Engineer: The starting design is an 81-residue helical minibinder: SDFERELEFLRRLLANSLENFAERAEPEARRAIEAAIERLPDADVEELIEIAREIGEAYPQRARRMRRHVRDLERLRAEHQ

Its target is an Rrf2 family transcriptional regulator from Candidatus Marinimicrobia: MPFRLTNAGEYAVRLMTYLAGQPTDKIVSAKEVAAAQDIPHKFLQTIVSQFVKLGYLQSFKGVNGGINLAPEARKITLLQVIEAVEGPIALNVCMLGQGYCQYIGACSVHQVWHRAQQAMLDVLQEQTIDELANANAIMADHLRSHNKKTVLCGIEPTGLDEATPA

This is the structural model for those sequences.
Amino acid sequence: MPFRLTNAGEYAVRLMTYLAGQPTDKIVSAKEVAAAQDIPHKFLQTIVSQFVKLGYLQSFKGVNGGINLAPEARKITLLQVIEAVEGPIALNVCMLGQGYCQYIGACSVHQVWHRAQQAMLDVLQEQTIDELANANAIMADHLRSHNKKTVLCGIEPTGLDEATPA
Amino acid sequence: SDFERELEFLRRLLANSLENFAERAEPEARRAIEAAIERLPDADVEELIEIAREIGEAYPQRARRMRRHVRDLERLRAEHQ
Repeated sequence: MPFRLTNAGEYAVRLMTYLAGQPTDKIVSAKEVAAAQDIPHKFLQTIVSQFVKLGYLQSFKGVNGGINLAPEARKITLLQVIEAVEGPIALNVCMLGQGYCQYIGACSVHQVWHRAQQAMLDVLQEQTIDELANANAIMADHLRSHNKKTVLCGIEPTGLDEATPA
Repeated sequence: SDFERELEFLRRLLANSLENFAERAEPEARRAIEAAIERLPDADVEELIEIAREIGEAYPQRARRMRRHVRDLERLRAEHQ
């Protein structure tokens, strides 16, 4: 299907935004992440291995082991996460370089692809994974405030806390 | 009220965006964005719109995000009238 992330790309974004939403320095088990974010185990193992090598994640061994974000990784952009898994984004074959089309310098359609790709890259570079995680928390709080308003004031209603079991 | 709850939601989203911009900004821009952040807690919907517009006009790299904030605030304002 054109113009969409692979499953690995989508799962990488889920993984990184989830970890960015955790307390600083908290170690989270791979099992917890997989369950909380509905990420198949095989994808999670591959992505974690890749991101540890890139310095985006830290991995800890032992009974209380798991993963967390490397110290500077909270400020990486959504584009950096995507390209770490997908490789450089290319909207059309001519964006892959000279070996794919020798007429690039004389092609008006190539210029259109270049502008479209740059616009997409600009958008994906605007937000860091911690900004996205914070936005998720703000939205979750907002949804809970609506649910609490639709029931009488008091202790949190049973069943309306479904978004937090993970 | 519903209006106040929605306004607080949009205020927090704008604050999150501005805090992120400030952390990545050059020192002069950082100071200006931090000054804008200090205005947010007491701002009504009109002032929030003004703040978002000011930042978008001053920093073209942020204009798209600021226009989205403005559109959401304008929609809330229109629904409340």

How does the binder sit?

Analyst: All the structures here are modeled, so every binding outcome is a prediction rather than a measurement. The binder's first helix makes most of the contacts. Its Phe9 and Leu13 cover a patch formed by the target's Ala135, Ile138, Met139 and His142, with polar contacts on either side. From the fourth helix, Arg64 and Arg65 form salt bridges to the target's Glu126 and Glu131.

Engineer: The first round makes the binder replacements E6Q and R64N. What happens?

Analyst: Glu6 hydrogen-bonds to target His142 and His146, while Arg64 meets target Val123 and Glu126. Changing both is expected to hurt badly. The variant has no reliable placement, possibly because two charged contacts become neutral.

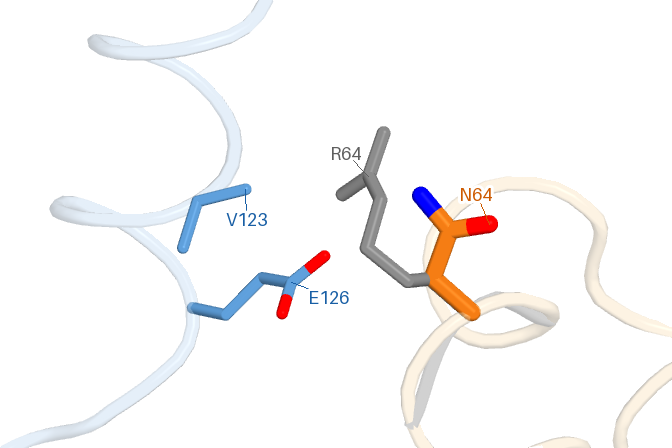
R64N is overlaid on the earlier pose near target Val123 and Glu126, with the old side chain gray, the new one orange and target residues blue. Here and below, any dashes link polar atoms that lie close in one sampled model; some don't hold up in repeat predictions, and the text doesn't count them.

Engineer: What about L13V, R24K and R65Y?

Analyst: Leu13 rests on target Ala135 and Ile138, Arg24 bonds to the backbone of target Gln125 and Glu126, and Arg65 pairs with target Glu131. This variant is far inferior by the score. Its position is uncertain, and no single replacement can be blamed.

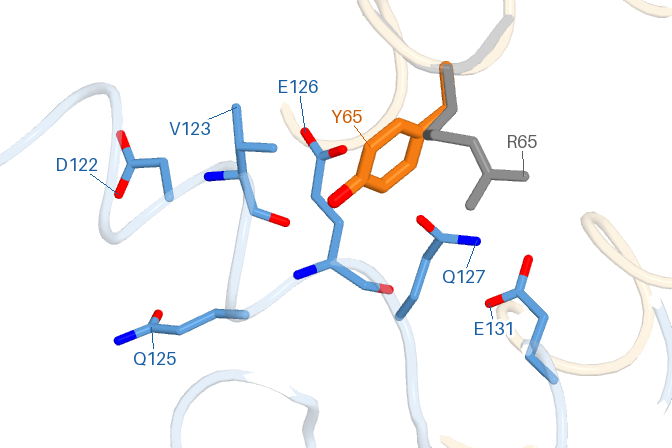
R65Y is overlaid on the earlier pose near target Val123, Glu126, Gln127 and Glu131.

Engineer: And D2S, E6G and R12N?

Analyst: Asp2 has no steady partner, Glu6 holds the two target histidines, and Arg12 lies against target Ile138 while pairing with Asp141. A much weaker binder is expected. No clear pose emerges, but glycine may loosen the helix, and asparagine cannot keep the salt bridge.

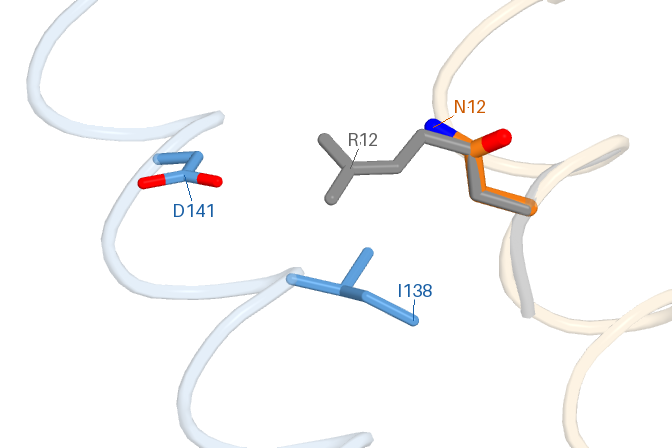
R12N appears on the earlier pose beside target Ile138 and Asp141.

Engineer: How do N20Y, E23Q and R64W fare?

Analyst: Asn20 hydrogen-bonds to target Thr128, while Glu23 and Arg64 pair with target Lys75 and Glu126. The set is expected to hurt greatly. The binder's placement is unresolved; added bulk and lost charges could both contribute.

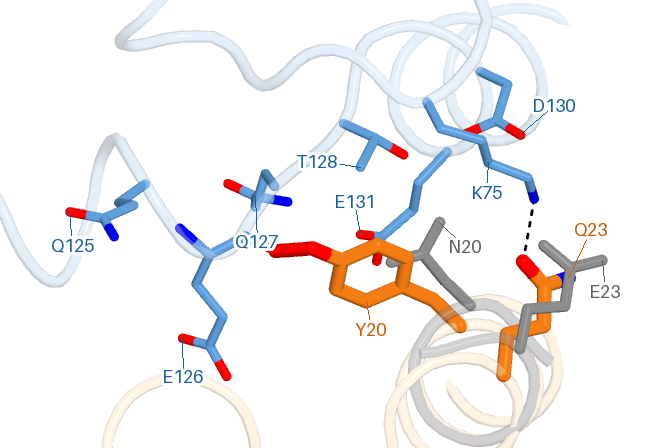
N20Y and E23Q are shown with target Lys75, Thr128, Asp130 and Glu131.

Engineer: What comes of E6F, N16H and R65Y?

Analyst: Glu6 bonds to the target histidines, Asn16 to target Asn134 and the Glu131 backbone, and Arg65 to that glutamate's side chain. By the score, the result is far inferior to the start. There is no dependable pose, though rings may fit these polar sites poorly.

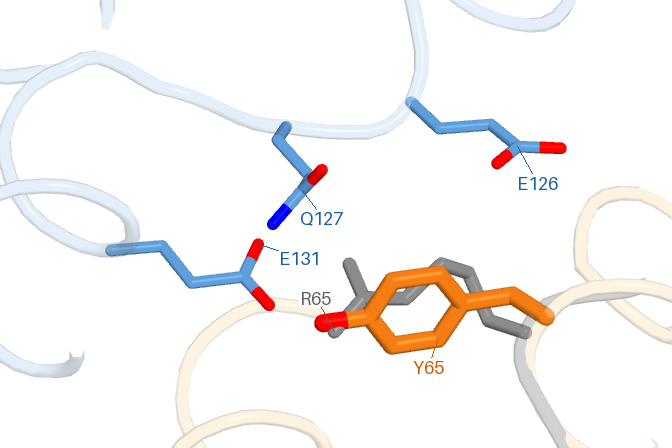
R65Y is set on the earlier pose beside target Glu126, Gln127 and Glu131.

Engineer: Round six brings E6D and S17H. How does it compare?

Analyst: Glu6 bonds to target His142 and His146, while Ser17 only grazes target Glu131. The pair is expected to help, and both replacements enter the running best. Asp6 keeps both histidine bonds, His17 lies against Glu131 and hydrogen-bonds to it, and binder Arg65 trades packing for a hydrogen bond at target Gln127. Histidine's longer reach may explain the gain, but neither replacement is tested alone.

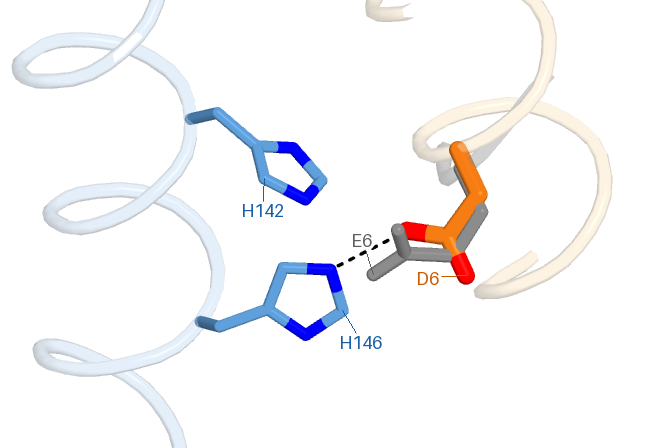
E6D is shown with target His142 and His146.

Engineer: From there, what do F9L and R12Y do?

Analyst: Phe9 covers target Ile138, Met139 and His142, and Arg12 meets target Ile138 and Asp141. This is expected to be a far weaker binder. It finds no convincing pose, perhaps because it loses both ring packing and a salt bridge.

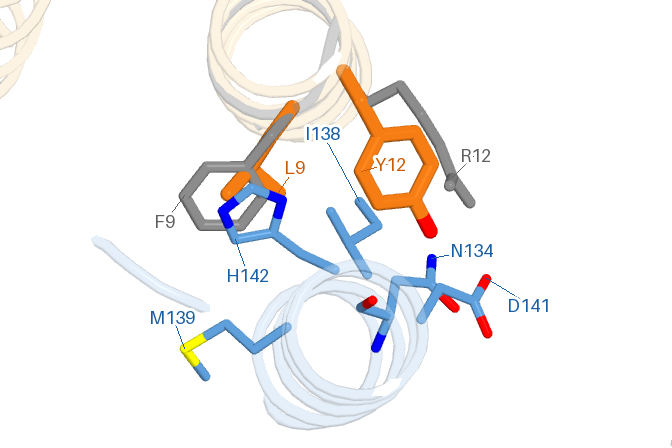
F9L and R12Y are overlaid on the earlier pose near target Ile138, Met139, Asp141 and His142.

Engineer: And E23L with R62W?

Analyst: In the running best, Glu23 sits near the like-charged target Asp130, and Arg62, in a loop, brushes target Glu126. The variant is greatly inferior by the score. It cannot be placed reliably, so contacts do not explain the loss.

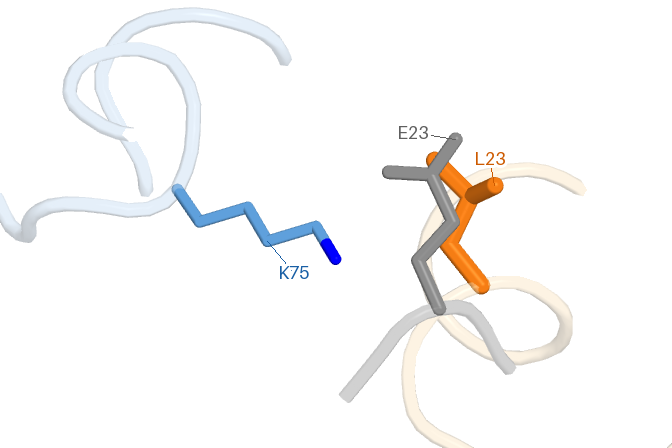
E23L is shown with target Lys75.

Engineer: What about R5V with E23D?

Analyst: Both old residues lie near like charges, Arg5 by target Lys149 and Glu23 by target Asp130. The result is superior by the score and becomes the running best. Val5 rests against target His146, and Asp23 forms a salt bridge with target Lys75. Reduced repulsion at either site is a plausible reason.

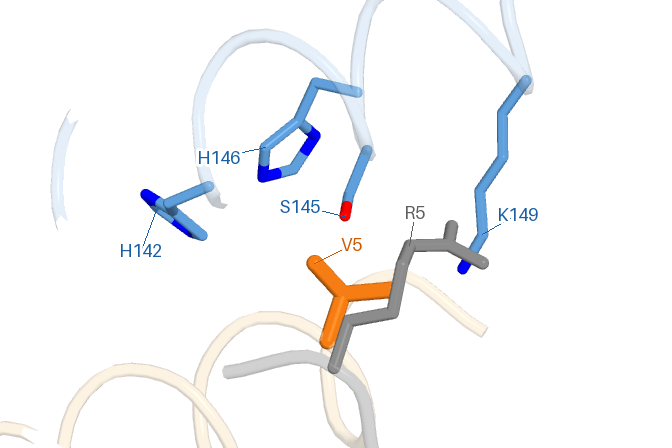
R5V is shown among target His142, Ser145, His146 and Lys149.

Engineer: Round ten combines F9L, N20S and R24K. What is predicted?

Analyst: Phe9 covers the target's Ile138 patch, Asn20 bonds to target Thr128, and Arg24 holds the target backbone. Together the replacements are expected to hurt severely, and the pose is uncertain. Leucine offers less surface than phenylalanine, and lysine may not reproduce arginine's hydrogen bonds.

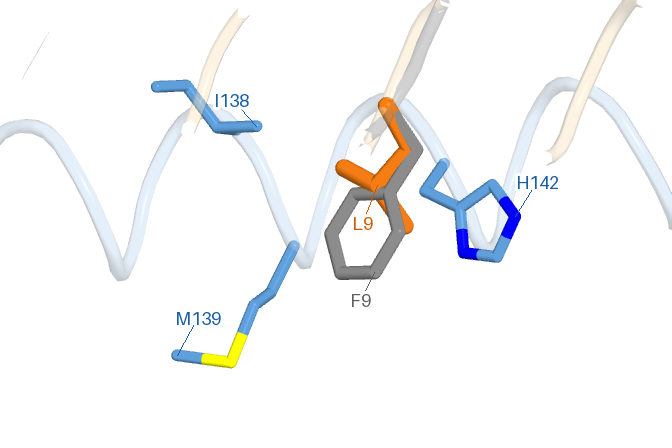
F9L appears on the earlier pose with target Ile138, Met139 and His142.

Engineer: And F9L with R65F?

Analyst: Phe9 touches target Ile138, Met139 and His142, and Arg65 pairs with target Glu131. Much weaker binding is expected. Leu9 keeps Met139 and His142 but misses Ile138, while Phe65 lies on target Val123, Glu126 and Gln127 without a salt bridge. The new packing apparently cannot offset what is lost.

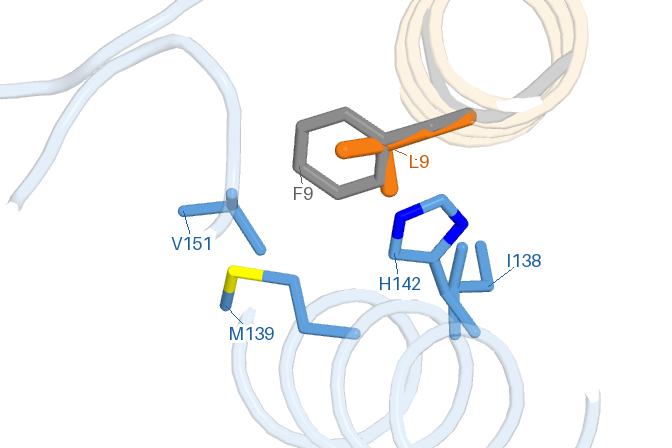
F9L is shown near target Ile138, Met139, His142 and Val151, with the old binder laid onto the new pose.

Engineer: How about N20S, R68E and V70I?

Analyst: Asn20 bonds to target Thr128 and touches Glu131; binder Arg68 and Val70 make no consistent target contact. This is expected to be a stronger binder, and all three carry forward. Ser20 hydrogen-bonds to Glu131 instead of Thr128. The smaller side chain may suit that spot, although the other replacements could act indirectly through charge or helix packing.

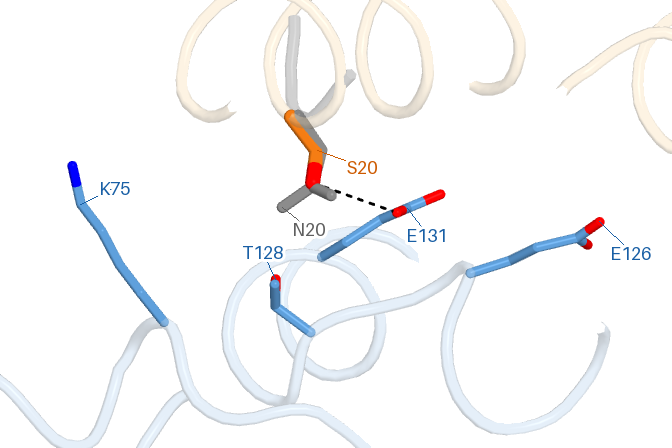
N20S is shown with target Lys75, Glu126, Thr128 and Glu131.

Engineer: What follows from N16P and R65G?

Analyst: Asn16 contacts target Glu131, Asn134 and Ile138, and Arg65 contacts target Gln127 and Glu131. By the score, the variant falls far below the running best. It has no settled pose; proline and glycine remove polar side chains and may also destabilize their helices.

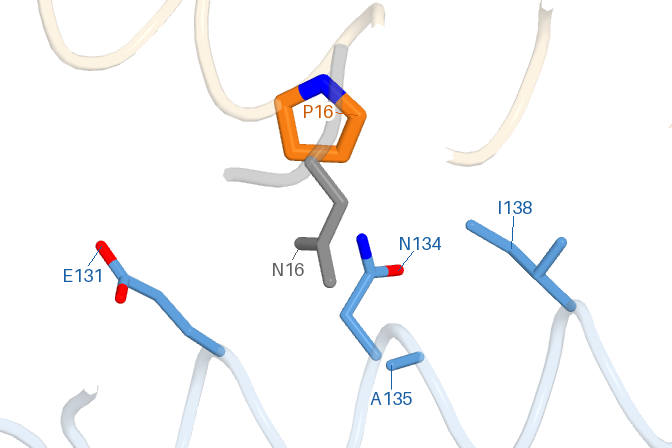
N16P is shown with target Glu131, Asn134, Ala135 and Ile138.

Engineer: And F9L with L13V?

Analyst: Phe9 and Leu13 share target Ile138, with Leu13 also reaching Ala135. These replacements are expected to hurt considerably. No trustworthy pose results, but shrinking both side chains probably leaves the hydrophobic patch poorly covered.

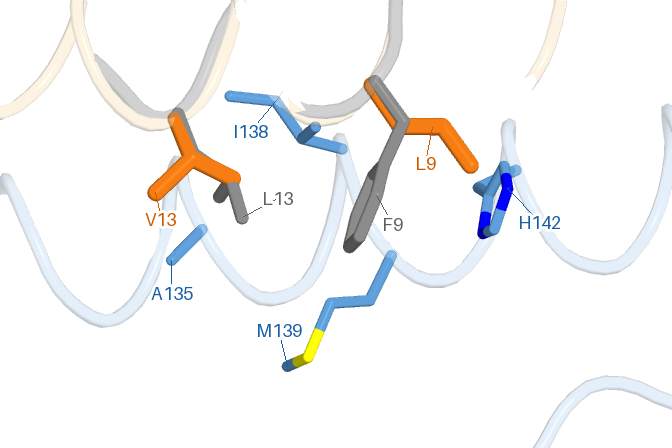
F9L and L13V are overlaid on the earlier pose near target Ala135, Ile138, Met139 and His142.

Engineer: Round fifteen has F9Y, R12E and R24E. How does it do?

Analyst: Phe9 sits on that patch, Arg12 pairs with target Asp141, and Arg24 bonds to the backbone of target Gln125 and Glu126. The design is far inferior by the score. Tyr9 keeps the ring's contacts, but Glu12 retains only target Ile138, and Glu24 just skims target Thr128. Binder His17 also loses target Glu131, while Arg65 gains packing against Glu126. Reversing two positive charges beside an acidic surface is the likely cost.

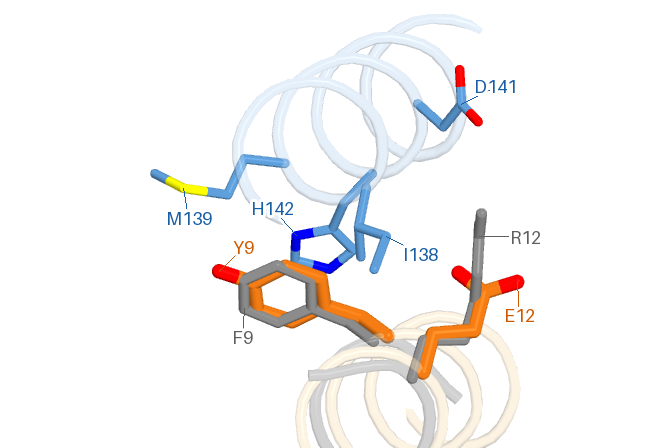
F9Y and R12E are shown with target Ile138, Met139, Asp141 and His142.

Engineer: What about D6T and L13F?

Analyst: Asp6 bonds to the target histidines, and Leu13 fits against target Ala135 and Ile138. The expectation is a much weaker binder, with no clear placement. Threonine lacks the acid group, and phenylalanine may crowd the space leucine fills.

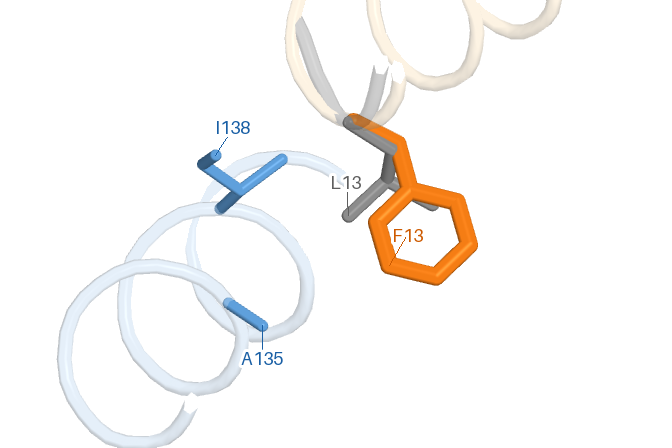
L13F appears on the earlier pose beside target Ala135 and Ile138.

Engineer: And D2P with R65K?

Analyst: Asp2 now touches target His146, while Arg65 lies against target Gln127 and pairs with Glu131. The variant is about level by the score, so the running best stays. Pro2 has no steady contact, and Lys65 keeps Gln127 without the salt bridge. That suggests the bridge is dispensable here, at least when a positive side chain remains.

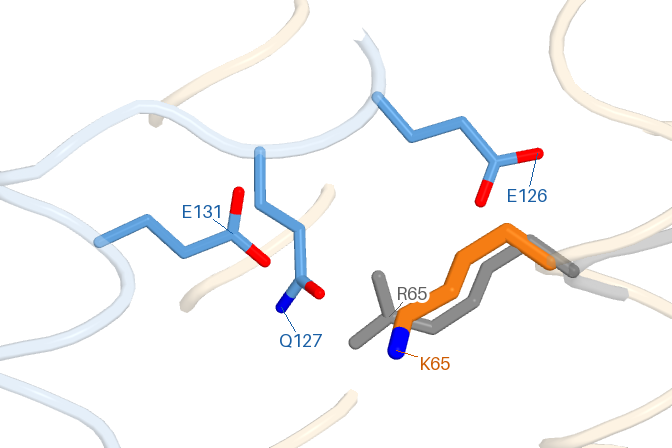
R65K is shown with target Glu126, Gln127 and Glu131.

Engineer: Which design is best overall?

Analyst: The one from round twelve: SDFEVDLEFLRRLLANHLESFADRAEPEARRAIEAAIERLPDADVEELIEIAREIGEAYPQRARRMREHIRDLERLRAEHQ

It carries R5V, E6D, S17H, N20S, E23D, R68E and V70I. Its interface is modeled with confidence, and it is expected to be a far stronger binder than the start.

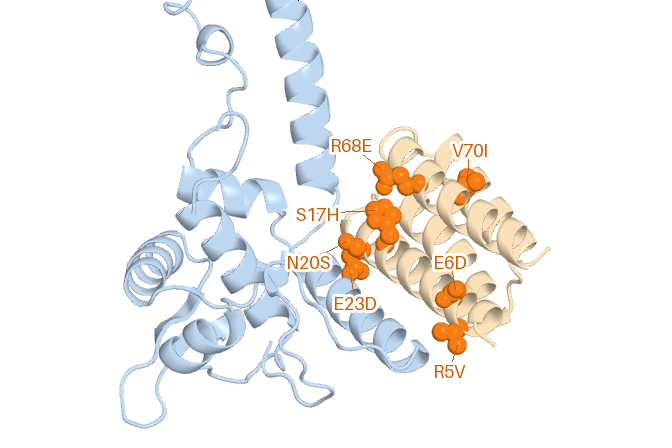
The whole final complex shows the target in pale blue and the binder in pale orange, with side chains that differ from the start as orange spheres.

Engineer: What does this target want from a binder?

Analyst: The predictions favor a helix with a hydrophobic center: an aromatic Phe9 and a medium-sized Leu13 around target Ile138. Toward one end, they favor an acid at binder position 6 for target His142 and His146, a small nonpolar Val5, and Arg12 for target Asp141. Toward the other, the binder's polar Asn16, His17 and Ser20 surround target Glu131, Arg24 reaches the target backbone, and position 65 takes arginine or lysine. Asp23 is retained, though its salt bridge is not among the final contacts.

They disfavor shrinking the hydrophobic pair, removing the acid at position 6, replacing Arg12 or Arg24, and putting proline, glycine or large hydrophobic rings at the main polar contacts. Because every round combines replacements, these preferences are inferred from groups of changes rather than established residue by residue.